A tyrosine sits on a helix of our target, the FeS assembly SUF system protein from Flavobacteriaceae, in a site that mixes greasy side chains, acidic ones and exposed backbone. The binder is a nanobody, numbered sequentially rather than by an antibody scheme. Every structure and every shift in binding here is computed, not measured.

Target: MENLEKENQIIDQLKMVYDPEIPVNVYDLGLIYDCKILAEDRVEILMTLTSPSCAMAGMIVDEVRERVSELDFIKKTTVELTWDPPWDKILMSDEALLLLGFM

Starting nanobody: QVQLVETGGGLVQPGGSLRLSCTASGFTSTPILMTWYRQAPGKQRELVAVIFTISNSTNYTDSVRGRFTISRDNTKNMVYLQMNSLKPEDTAVYYCNVPGSGSWGQGTQVTVSS

Co-folded model of the target and the binder:
Amino acid sequence: MENLEKENQIIDQLKMVYDPEIPVNVYDLGLIYDCKILAEDRVEILMTLTSPSCAMAGMIVDEVRERVSELDFIKKTTVELTWDPPWDKILMSDEALLLLGFM
Amino acid sequence: QVQLVETGGGLVQPGGSLRLSCTASGFTSTPILMTWYRQAPGKQRELVAVIFTISNSTNYTDSVRGRFTISRDNTKNMVYLQMNSLKPEDTAVYYCNVPGSGSWGQGTQVTVSS
């Protein structure tokens, strides 16, 4: 399986995880900064949150890890948080903003 | 290891156009987001535009919406910023960035002056 195909499957799982305050998935919100597919079927995800003081941070990180780990080709998923650069609402796509108007 | 090189800046009259280019190299995985920031003298660096590398979905800060277009070349790991209807307020050093890379280039100066 090519890494592009693996990346697309990981993205599909990330799109199932929603922010608790903004009803858009973490990928379309621009919260996912990096996704590395490593040796021994490991995946490392680097992500941020809309606010550094989010009380739900641990639950979101756990859900990302769980959803990505559902893929059969992955043995271990690690998720790290970063605030560099801090999240900005412009990191949401125009399509995500349109969806928020219809929800 | 990650390297970002911006080109295409210059001096242009108000109402003019420029196209910025960014070559991104040294990545071990496909970037998820590619962005342009700018920093005017005495101001904080601000996010200008973003593109999602897989869907090509985009977004812009309000002050450039309708005038600037971010785009990329999937085959070359290049990102572009087409800047039309330039205003003196757009004068800044422009930087491309891949969030999470930890890297910034030297930027390219855009000066809009009569």

Each mutant is built on the incumbent, the best design so far, and compared with it. Changed residues belong to the binder, and the partners they touch belong to the target.

## Mutant 1: across the loops

Binder Ile32 rests on target Tyr27, Ile32, Asp34 and Cys35, Ile54 meets Ile11, and Asn97 grazes Pro85. Is p.Ile32Val/p.Ile54Phe/p.Asn97Arg predicted to bind more tightly than the incumbent?

Result: No, predicted binding is weaker. The nanobody shifts, taking Val32 to Asp34 and Leu46, and Phe54 to the strand from Tyr33 to Cys35. Arg97 finds no steady partner. The reshaped side chains may no longer fit the original seat.

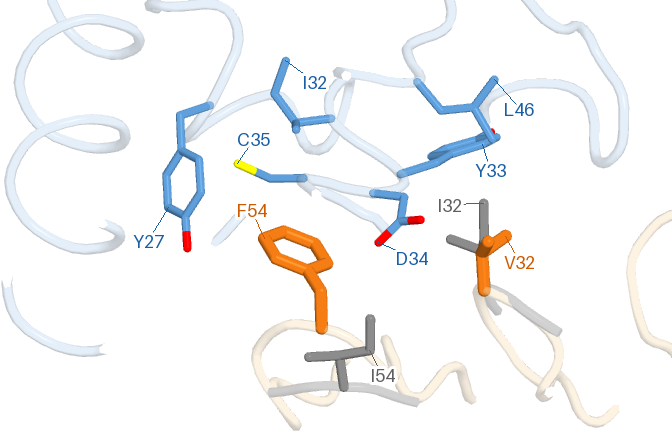
Changes p.Ile32Val/p.Ile54Phe near target Tyr33, Asp34 and Cys35, with old side chains gray (overlaid on the new pose), new ones orange and target residues blue. Dashes in these pictures mark polar contacts in a single prediction; a bond that most other predictions lack is treated as absent in the text.

## Mutant 2: positions 29, 50 and 59

Binder Ser29 hydrogen-bonds to Asp34, Val50 covers Ile90 and Leu91, and Asn59 bonds to the backbone of Ile90 and Met92. Is p.Ser29Gly/p.Val50Leu/p.Asn59His an upgrade?

Result: No, a large predicted downgrade. No reliable binding arrangement emerges, so there are no new contacts to explain it.

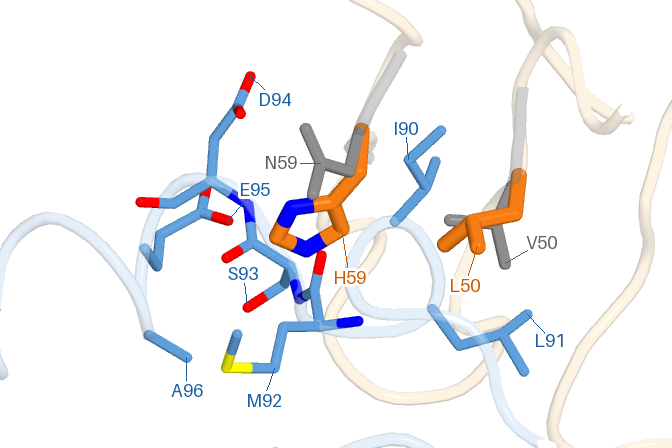
Changes p.Val50Leu/p.Asn59His, overlaid on the earlier pose beside target Ile90 to Ala96.

## Mutant 3: positions 32, 52 and 59

Binder Phe52 lies against Tyr27, Asp28, Met92 and Ser93, while Ile32 touches Tyr27 and Asn59 holds the target's backbone. Does p.Ile32Val/p.Phe52Gly/p.Asn59Leu attach better?

Result: No, it is predicted to attach less well. In a different pose, Val32 meets Tyr33, Leu59 meets Asp88 and Ile90, and Gly52 has no lasting contact. Losing both a ring and a hydrogen-bonding amide probably removes important anchors.

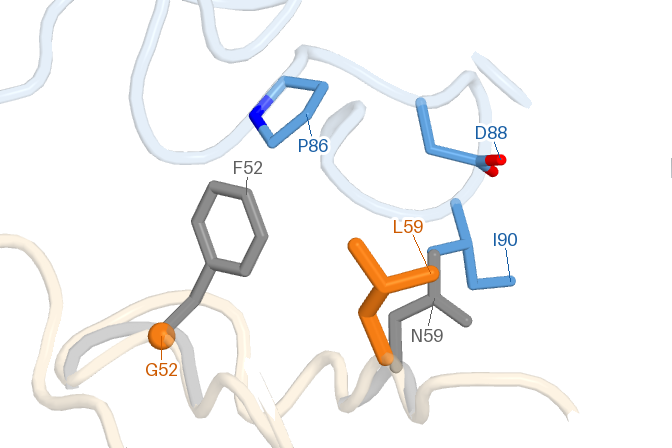
Changes p.Phe52Gly/p.Asn59Leu near target Asp88 and Ile90, with the old binder overlaid on the new pose.

## Mutant 4: positions 28, 50 and 100

Binder Thr28 brushes Lys36, Val50 covers Ile90 and Leu91, and Gly100 lies lightly against Tyr33, Leu46, Asp84 and Pro85. Is p.Thr28Lys/p.Val50Ser/p.Gly100Asp worth pursuing?

Result: No, it binds far worse in the prediction. Lys28 has no stable partner, Ser50 hardly reaches the greasy pair, and Asp100 only skims Lys36 and Leu46. Giving up hydrophobic cover for poorly paired polar groups is a plausible cause.

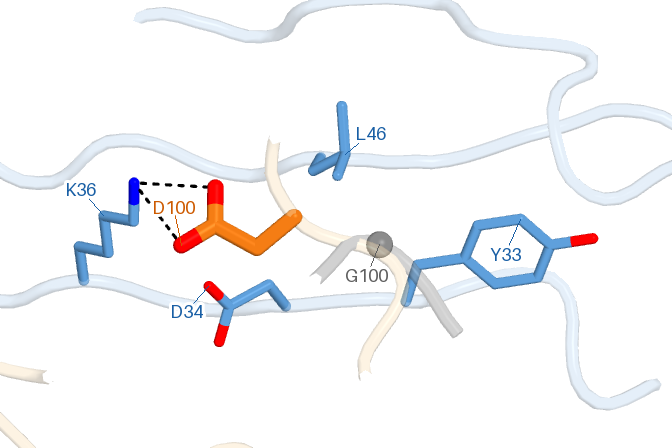
Change p.Gly100Asp near target Tyr33, Lys36 and Leu46.

## Mutant 5: arginine at 57

Binder Ser57, in CDR2, hydrogen-bonds to Glu95. Does p.Ser57Arg bind more tightly?

Result: No, modelled binding is weaker. Arg57 reaches Ser93 and the backbone of Leu91 and Met92, with no salt bridge to Glu95. Binder Phe52 loses Tyr27, and Ser29 loses Asp34 and Lys36, suggesting that the long side chain unsettles the wider fit.

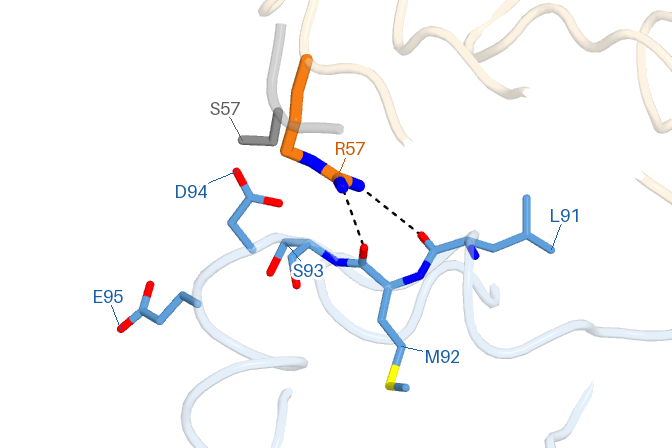
Change p.Ser57Arg beside target Leu91 to Glu95.

## Mutant 6: positions 28, 58 and 99

Binder Thr28 brushes Lys36, Thr58 pairs backbone to backbone with Asp94, and Pro99 in CDR3 sits on Tyr33 and Pro85. Is p.Thr28Ile/p.Thr58Lys/p.Pro99Leu an upgrade?

Result: Yes, a predicted upgrade, and the new incumbent. Ile28 settles on Lys36 and Leu38, and Leu99 adds Leu91 to the proline's partners, although Lys58 loses the backbone bond. Binder Ser29 switches from Asp34 to the backbone of Ile37. Extra hydrophobic burial likely helps, but no single change can take the credit.

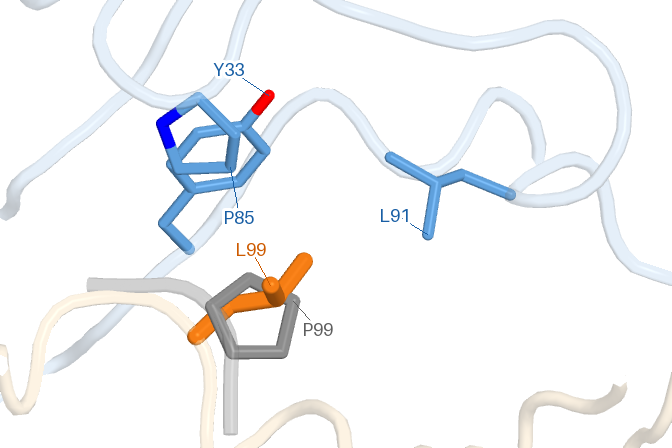
Change p.Pro99Leu among target Tyr33, Pro85 and Leu91.

## Mutant 7: leucine at 55

Binder Ser55 only just reaches Tyr27. Does p.Ser55Leu attach better?

Result: No, the prediction is about as before, so Ser55 stays. Leu55 does lean on Tyr27, but binder Ile32 loses Cys35 and Asn59 loses its bond to Met92. Gain and loss may cancel.

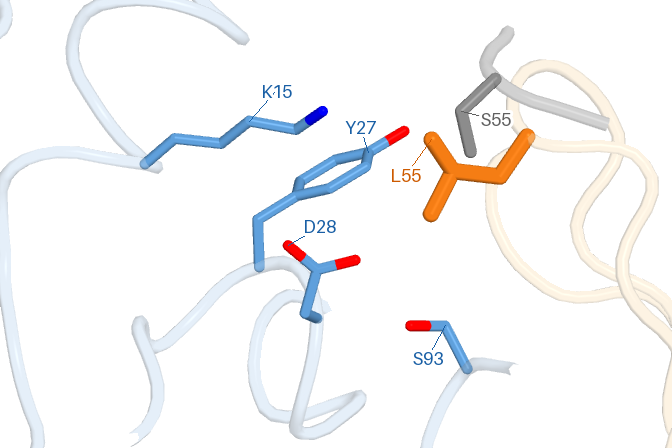
Change p.Ser55Leu near target Tyr27 and Asp28.

## Mutant 8: along CDR2

Binder Ile54 touches Ile11, Ser55 grazes Tyr27, and Ser57 now rests on Ser93. Is p.Ile54Val/p.Ser55Trp/p.Ser57Thr worth pursuing?

Result: No, computed binding is far worse. Trp55 lodges among target Ile11, Tyr27, Ile32 and Cys35, bonding to the Ile32 backbone, but Val54 is left with glancing contacts and Thr57 with nothing steady. The bulky ring may displace its neighbours.

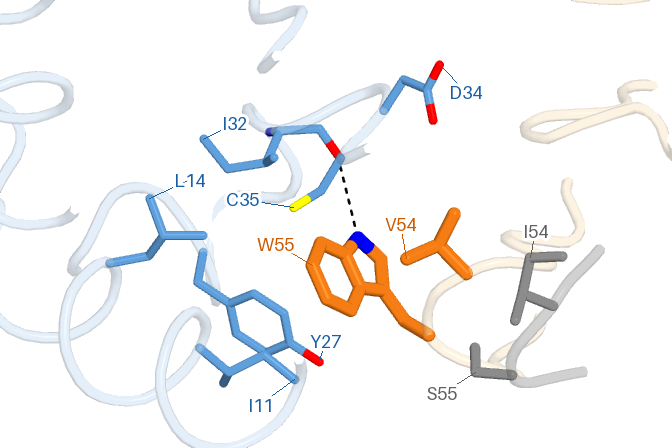
Changes p.Ile54Val/p.Ser55Trp near target Ile11, Tyr27 and Cys35, with the old binder overlaid on the new pose.

## Mutant 9: asparagine at 57

Binder Ser57 rests on Ser93. Does p.Ser57Asn bind more tightly?

Result: No, predicted binding is essentially unchanged, and serine stays. Asn57 keeps Ser93 and also touches Asp94. A modest polar side chain seems to be tolerated where arginine was not.

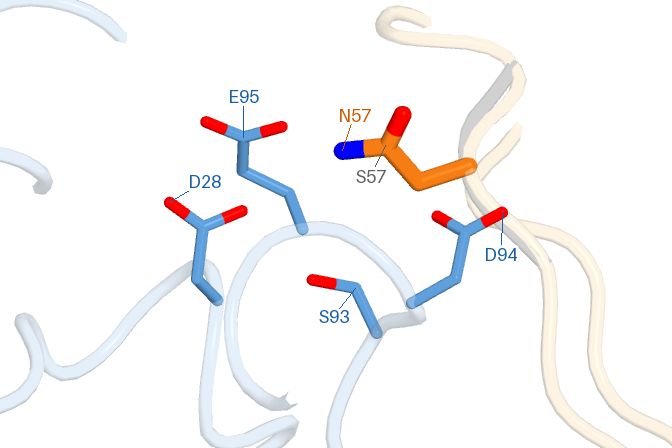
Change p.Ser57Asn beside target Ser93 and Asp94.

## Mutant 10: arginine at 54

Binder Ile54 meets Ile11 on the target's first helix. Is p.Ile54Arg an upgrade?

Result: Yes, a predicted upgrade, and it becomes the incumbent. Arg54 keeps Ile11 while forming a salt bridge with Glu7 and a hydrogen bond to Asn8. A greasy stem with a charged tip appears to suit this partly polar helix.

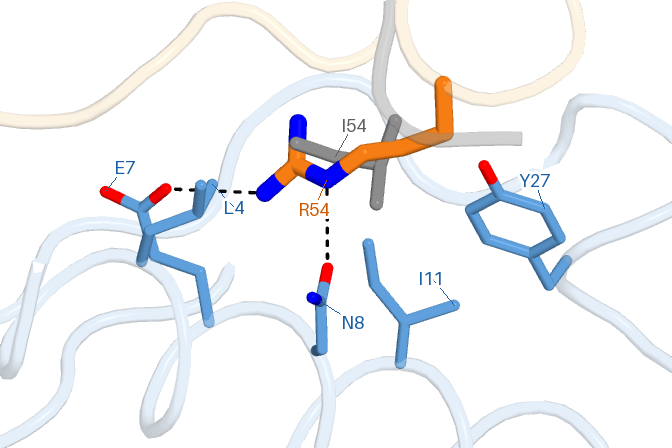
Change p.Ile54Arg facing target Glu7, Asn8 and Ile11.

## Mutant 11: serine at 54

Binder Arg54 now engages Glu7, Asn8 and Ile11. Does p.Arg54Ser attach better?

Result: No, it is expected to attach about as before, so arginine stays. Ser54 scarcely touches the helix, but binder Phe52 regains Gly30, Asn59 regains its Met92 bond, and Ser57 gains a bond to Asp94. These may compensate; either way, the salt bridge looks dispensable.

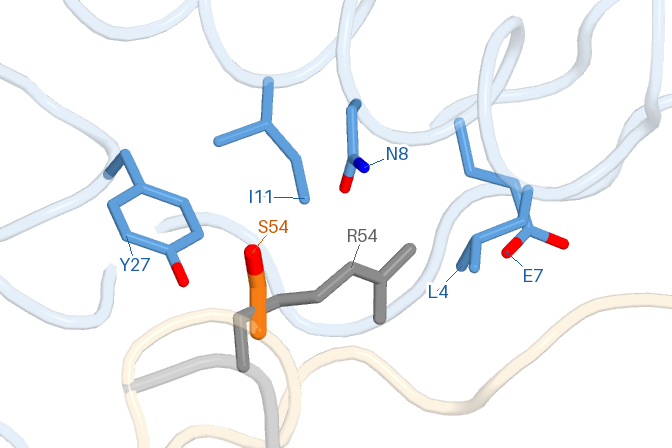
Change p.Arg54Ser facing target Glu7, Asn8 and Ile11.

## Mutant 12: lysine at 52

Binder Phe52 nestles among Tyr27, Leu91, Met92 and Ser93. Is p.Phe52Lys worth pursuing?

Result: No, it is predicted to bind worse. Lys52 bonds to the backbone of Ile90 and Met92 and keeps Ser93, but gives up Tyr27, as does binder Ile32. The new bonds apparently cannot replace the ring's packing.

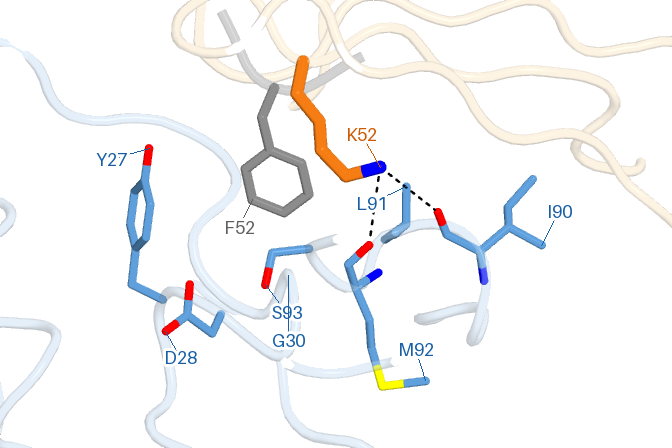
Change p.Phe52Lys between target Tyr27 and Ile90 to Ser93.

## Mutant 13: positions 32, 59 and 99

Binder Ile32 sits by Tyr27, Asn59 bonds to the Ile90 backbone, and Leu99 covers Tyr33, Pro85 and Leu91. Does p.Ile32Phe/p.Asn59His/p.Leu99Ile bind more tightly?

Result: No, computed binding is weaker. Phe32 extends to Glu7 and Ile11, His59 adds bonds to Met92 and Asp94, and Ile99 keeps the same partners. However, CDR1 loses Leu38 and its backbone bonds with Ile37 and Glu7, perhaps pushed away by the larger ring.

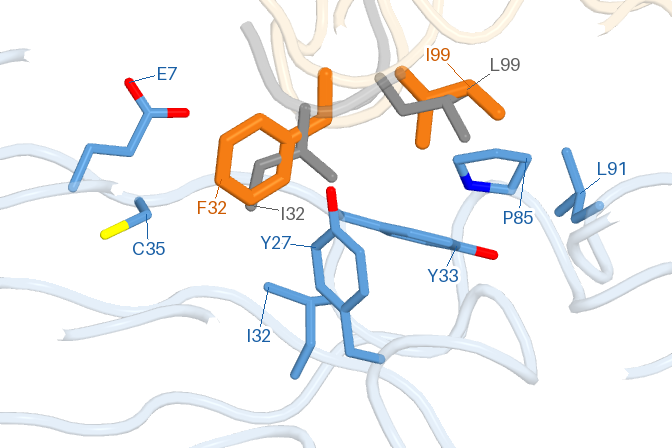
Changes p.Ile32Phe/p.Leu99Ile with target Glu7, Tyr27, Tyr33 and Leu91.

## Mutant 14: positions 29, 59 and 99

Binder Ser29 and Asn59 bond to the backbone of Ile37 and Ile90 respectively, and Leu99 covers Tyr33, Pro85 and Leu91. Is p.Ser29Asn/p.Asn59Lys/p.Leu99Phe an upgrade?

Result: No, a steep predicted downgrade. Asn29 and Phe99 retain the old partners, while Lys59 trades Ile90 for Met92, Leu97 and a salt bridge with Asp94. Binder Thr30 loses its bonds to Glu7 and Phe52 loses Tyr27, so the larger residues may be prying the interface apart.

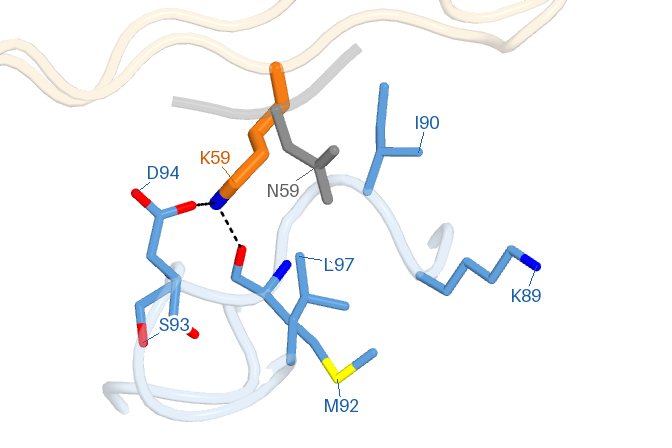
Change p.Asn59Lys near target Ile90, Asp94 and Leu97.

## Mutant 15: tyrosines

Binder Ile28 touches Leu38, Arg54 pairs with Glu7, and Leu99 covers Tyr33, Pro85 and Leu91. Does p.Ile28Tyr/p.Arg54Tyr/p.Leu99Tyr attach better?

Result: No, it attaches much less well in the prediction. Tyr28 meets Lys36 and Leu38, Tyr54 hydrogen-bonds to Glu7 and touches Ile11, and Tyr99 keeps the leucine's partners. The contacts do not explain the drop, since serine showed that the salt bridge can be spared.

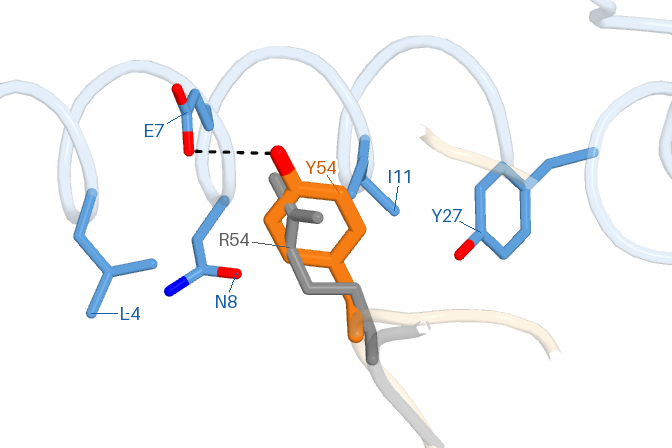
Change p.Arg54Tyr facing target Glu7, Asn8 and Ile11.

## Mutant 16: positions 33, 52 and 58

Binder Leu33 skims target Gly30, Ile32 and Leu91, Phe52 nestles between Tyr27 and Leu91 to Ser93, and Lys58 grazes Asp94. Is p.Leu33Ile/p.Phe52Tyr/p.Lys58Thr worth pursuing?

Result: Yes, it is predicted to bind better and takes over as incumbent. Ile33 presses on Leu91, while the restored Thr58 still only grazes Asp94. Tyr52 stays against Tyr27 and Ser93 and bonds to the backbone of Tyr27, Gly30 and Leu91. Adding a hydroxyl while keeping the ring is an attractive explanation, though this change is never tested alone.

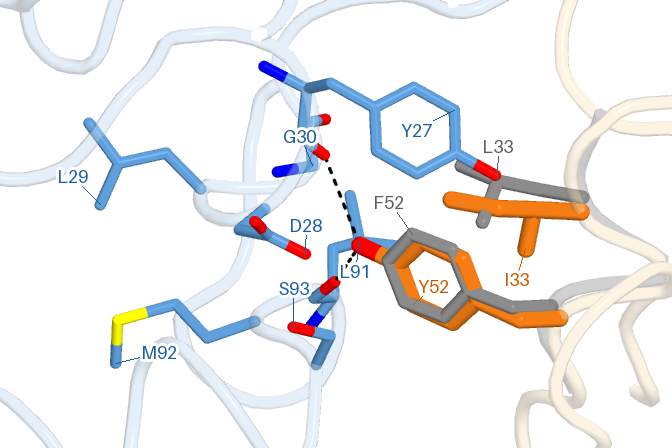
Changes p.Leu33Ile/p.Phe52Tyr with target Tyr27, Gly30 and Leu91.

## Mutant 17: positions 32, 52 and 99

Binder Ile32 touches target Tyr27, Ile32 and Asp34, Tyr52 bridges Tyr27 and Leu91, and Leu99 covers Tyr33, Pro85 and Leu91. Does p.Ile32Met/p.Tyr52Arg/p.Leu99Ile bind more tightly?

Result: No, predicted binding is weaker. Met32 adds Ile11 and Ile99 keeps its partners. Arg52 still bonds to the backbone but loses Gly30 and the packing against Tyr27, while CDR1 slips off Ile37 and Leu38. As with lysine, the missing ring may matter.

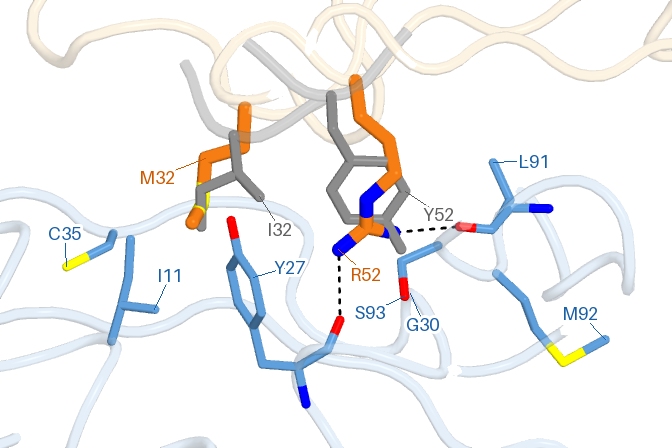
Changes p.Ile32Met/p.Tyr52Arg with target Ile11, Tyr27 and Leu91.

## Mutant 18: positions 29, 52 and 54

Binder Ser29 bonds to the Ile37 backbone, Tyr52 bridges Tyr27 and Leu91, and Arg54 pairs with Glu7. Is p.Ser29Thr/p.Tyr52Asp/p.Arg54Asn an upgrade?

Result: No, a large predicted downgrade. Thr29 keeps its bond, but Asp52 and Asn54 hardly reach the target, and binder Thr30 loses Glu7. Since a small residue is tolerated at 54, suspicion falls on aspartate, a poor partner for backbone carbonyls.

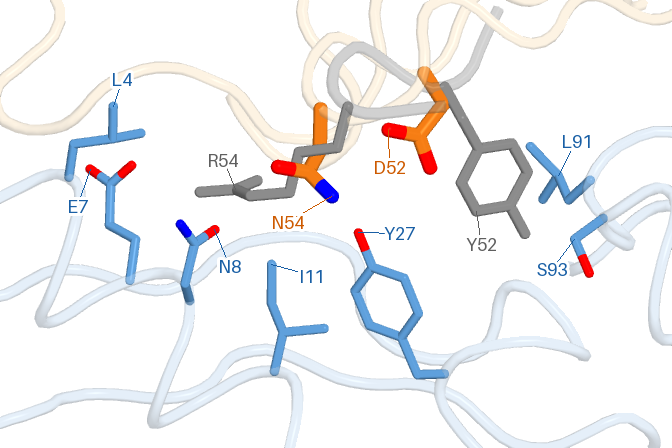
Changes p.Tyr52Asp/p.Arg54Asn near target Glu7, Ile11, Tyr27 and Leu91.

## What the target wants

The best design is mutant 16, carrying p.Thr28Ile/p.Leu33Ile/p.Phe52Tyr/p.Ile54Arg/p.Pro99Leu relative to the start. Its interface is modelled with confidence, and its predicted binding is far better than the original's.

Final nanobody: QVQLVETGGGLVQPGGSLRLSCTASGFISTPIIMTWYRQAPGKQRELVAVIYTRSNSTNYTDSVRGRFTISRDNTKNMVYLQMNSLKPEDTAVYYCNVLGSGSWGQGTQVTVSS

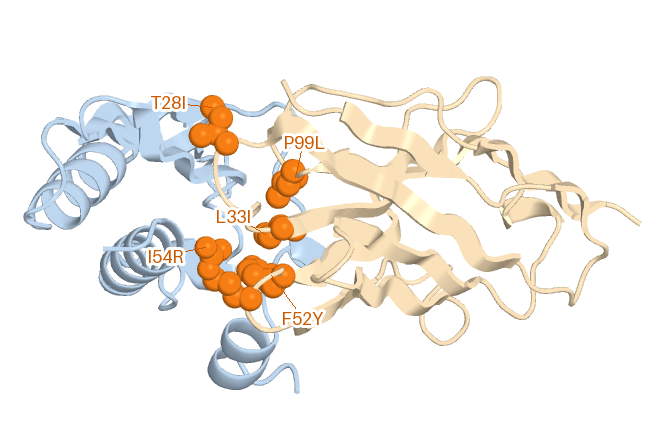
The final complex, with the target pale blue, the binder pale orange and side chains that differ from the start as orange spheres.

The predictions favor an aromatic ring at binder position 52, against target Tyr27, with tyrosine also able to bond to the surrounding backbone. They favor aliphatic cover for the target's greasy patches: binder Ile33, Leu47, Val50 and Leu99 around Ile90 and Leu91, Ile32 by Tyr27, and Ile28 by Leu38.

Around that packing, the favored design uses compact polar residues: binder Ser29 for the Ile37 backbone, Thr30 for Glu7, Ser57 for Asp94 and Asn59 for the Ile90 backbone. At 54, arginine beats isoleucine, but serine does about as well.

The clearest things to avoid are lysine at 52 and arginine at 57. With less certainty, because the changes come in groups, the predictions also disfavor other ringless residues at 52, aromatics at 99, and replacing binder Ile32, Val50 or Asn59. On this target, a new contact is often offset by losses elsewhere, so judge each change across the whole interface.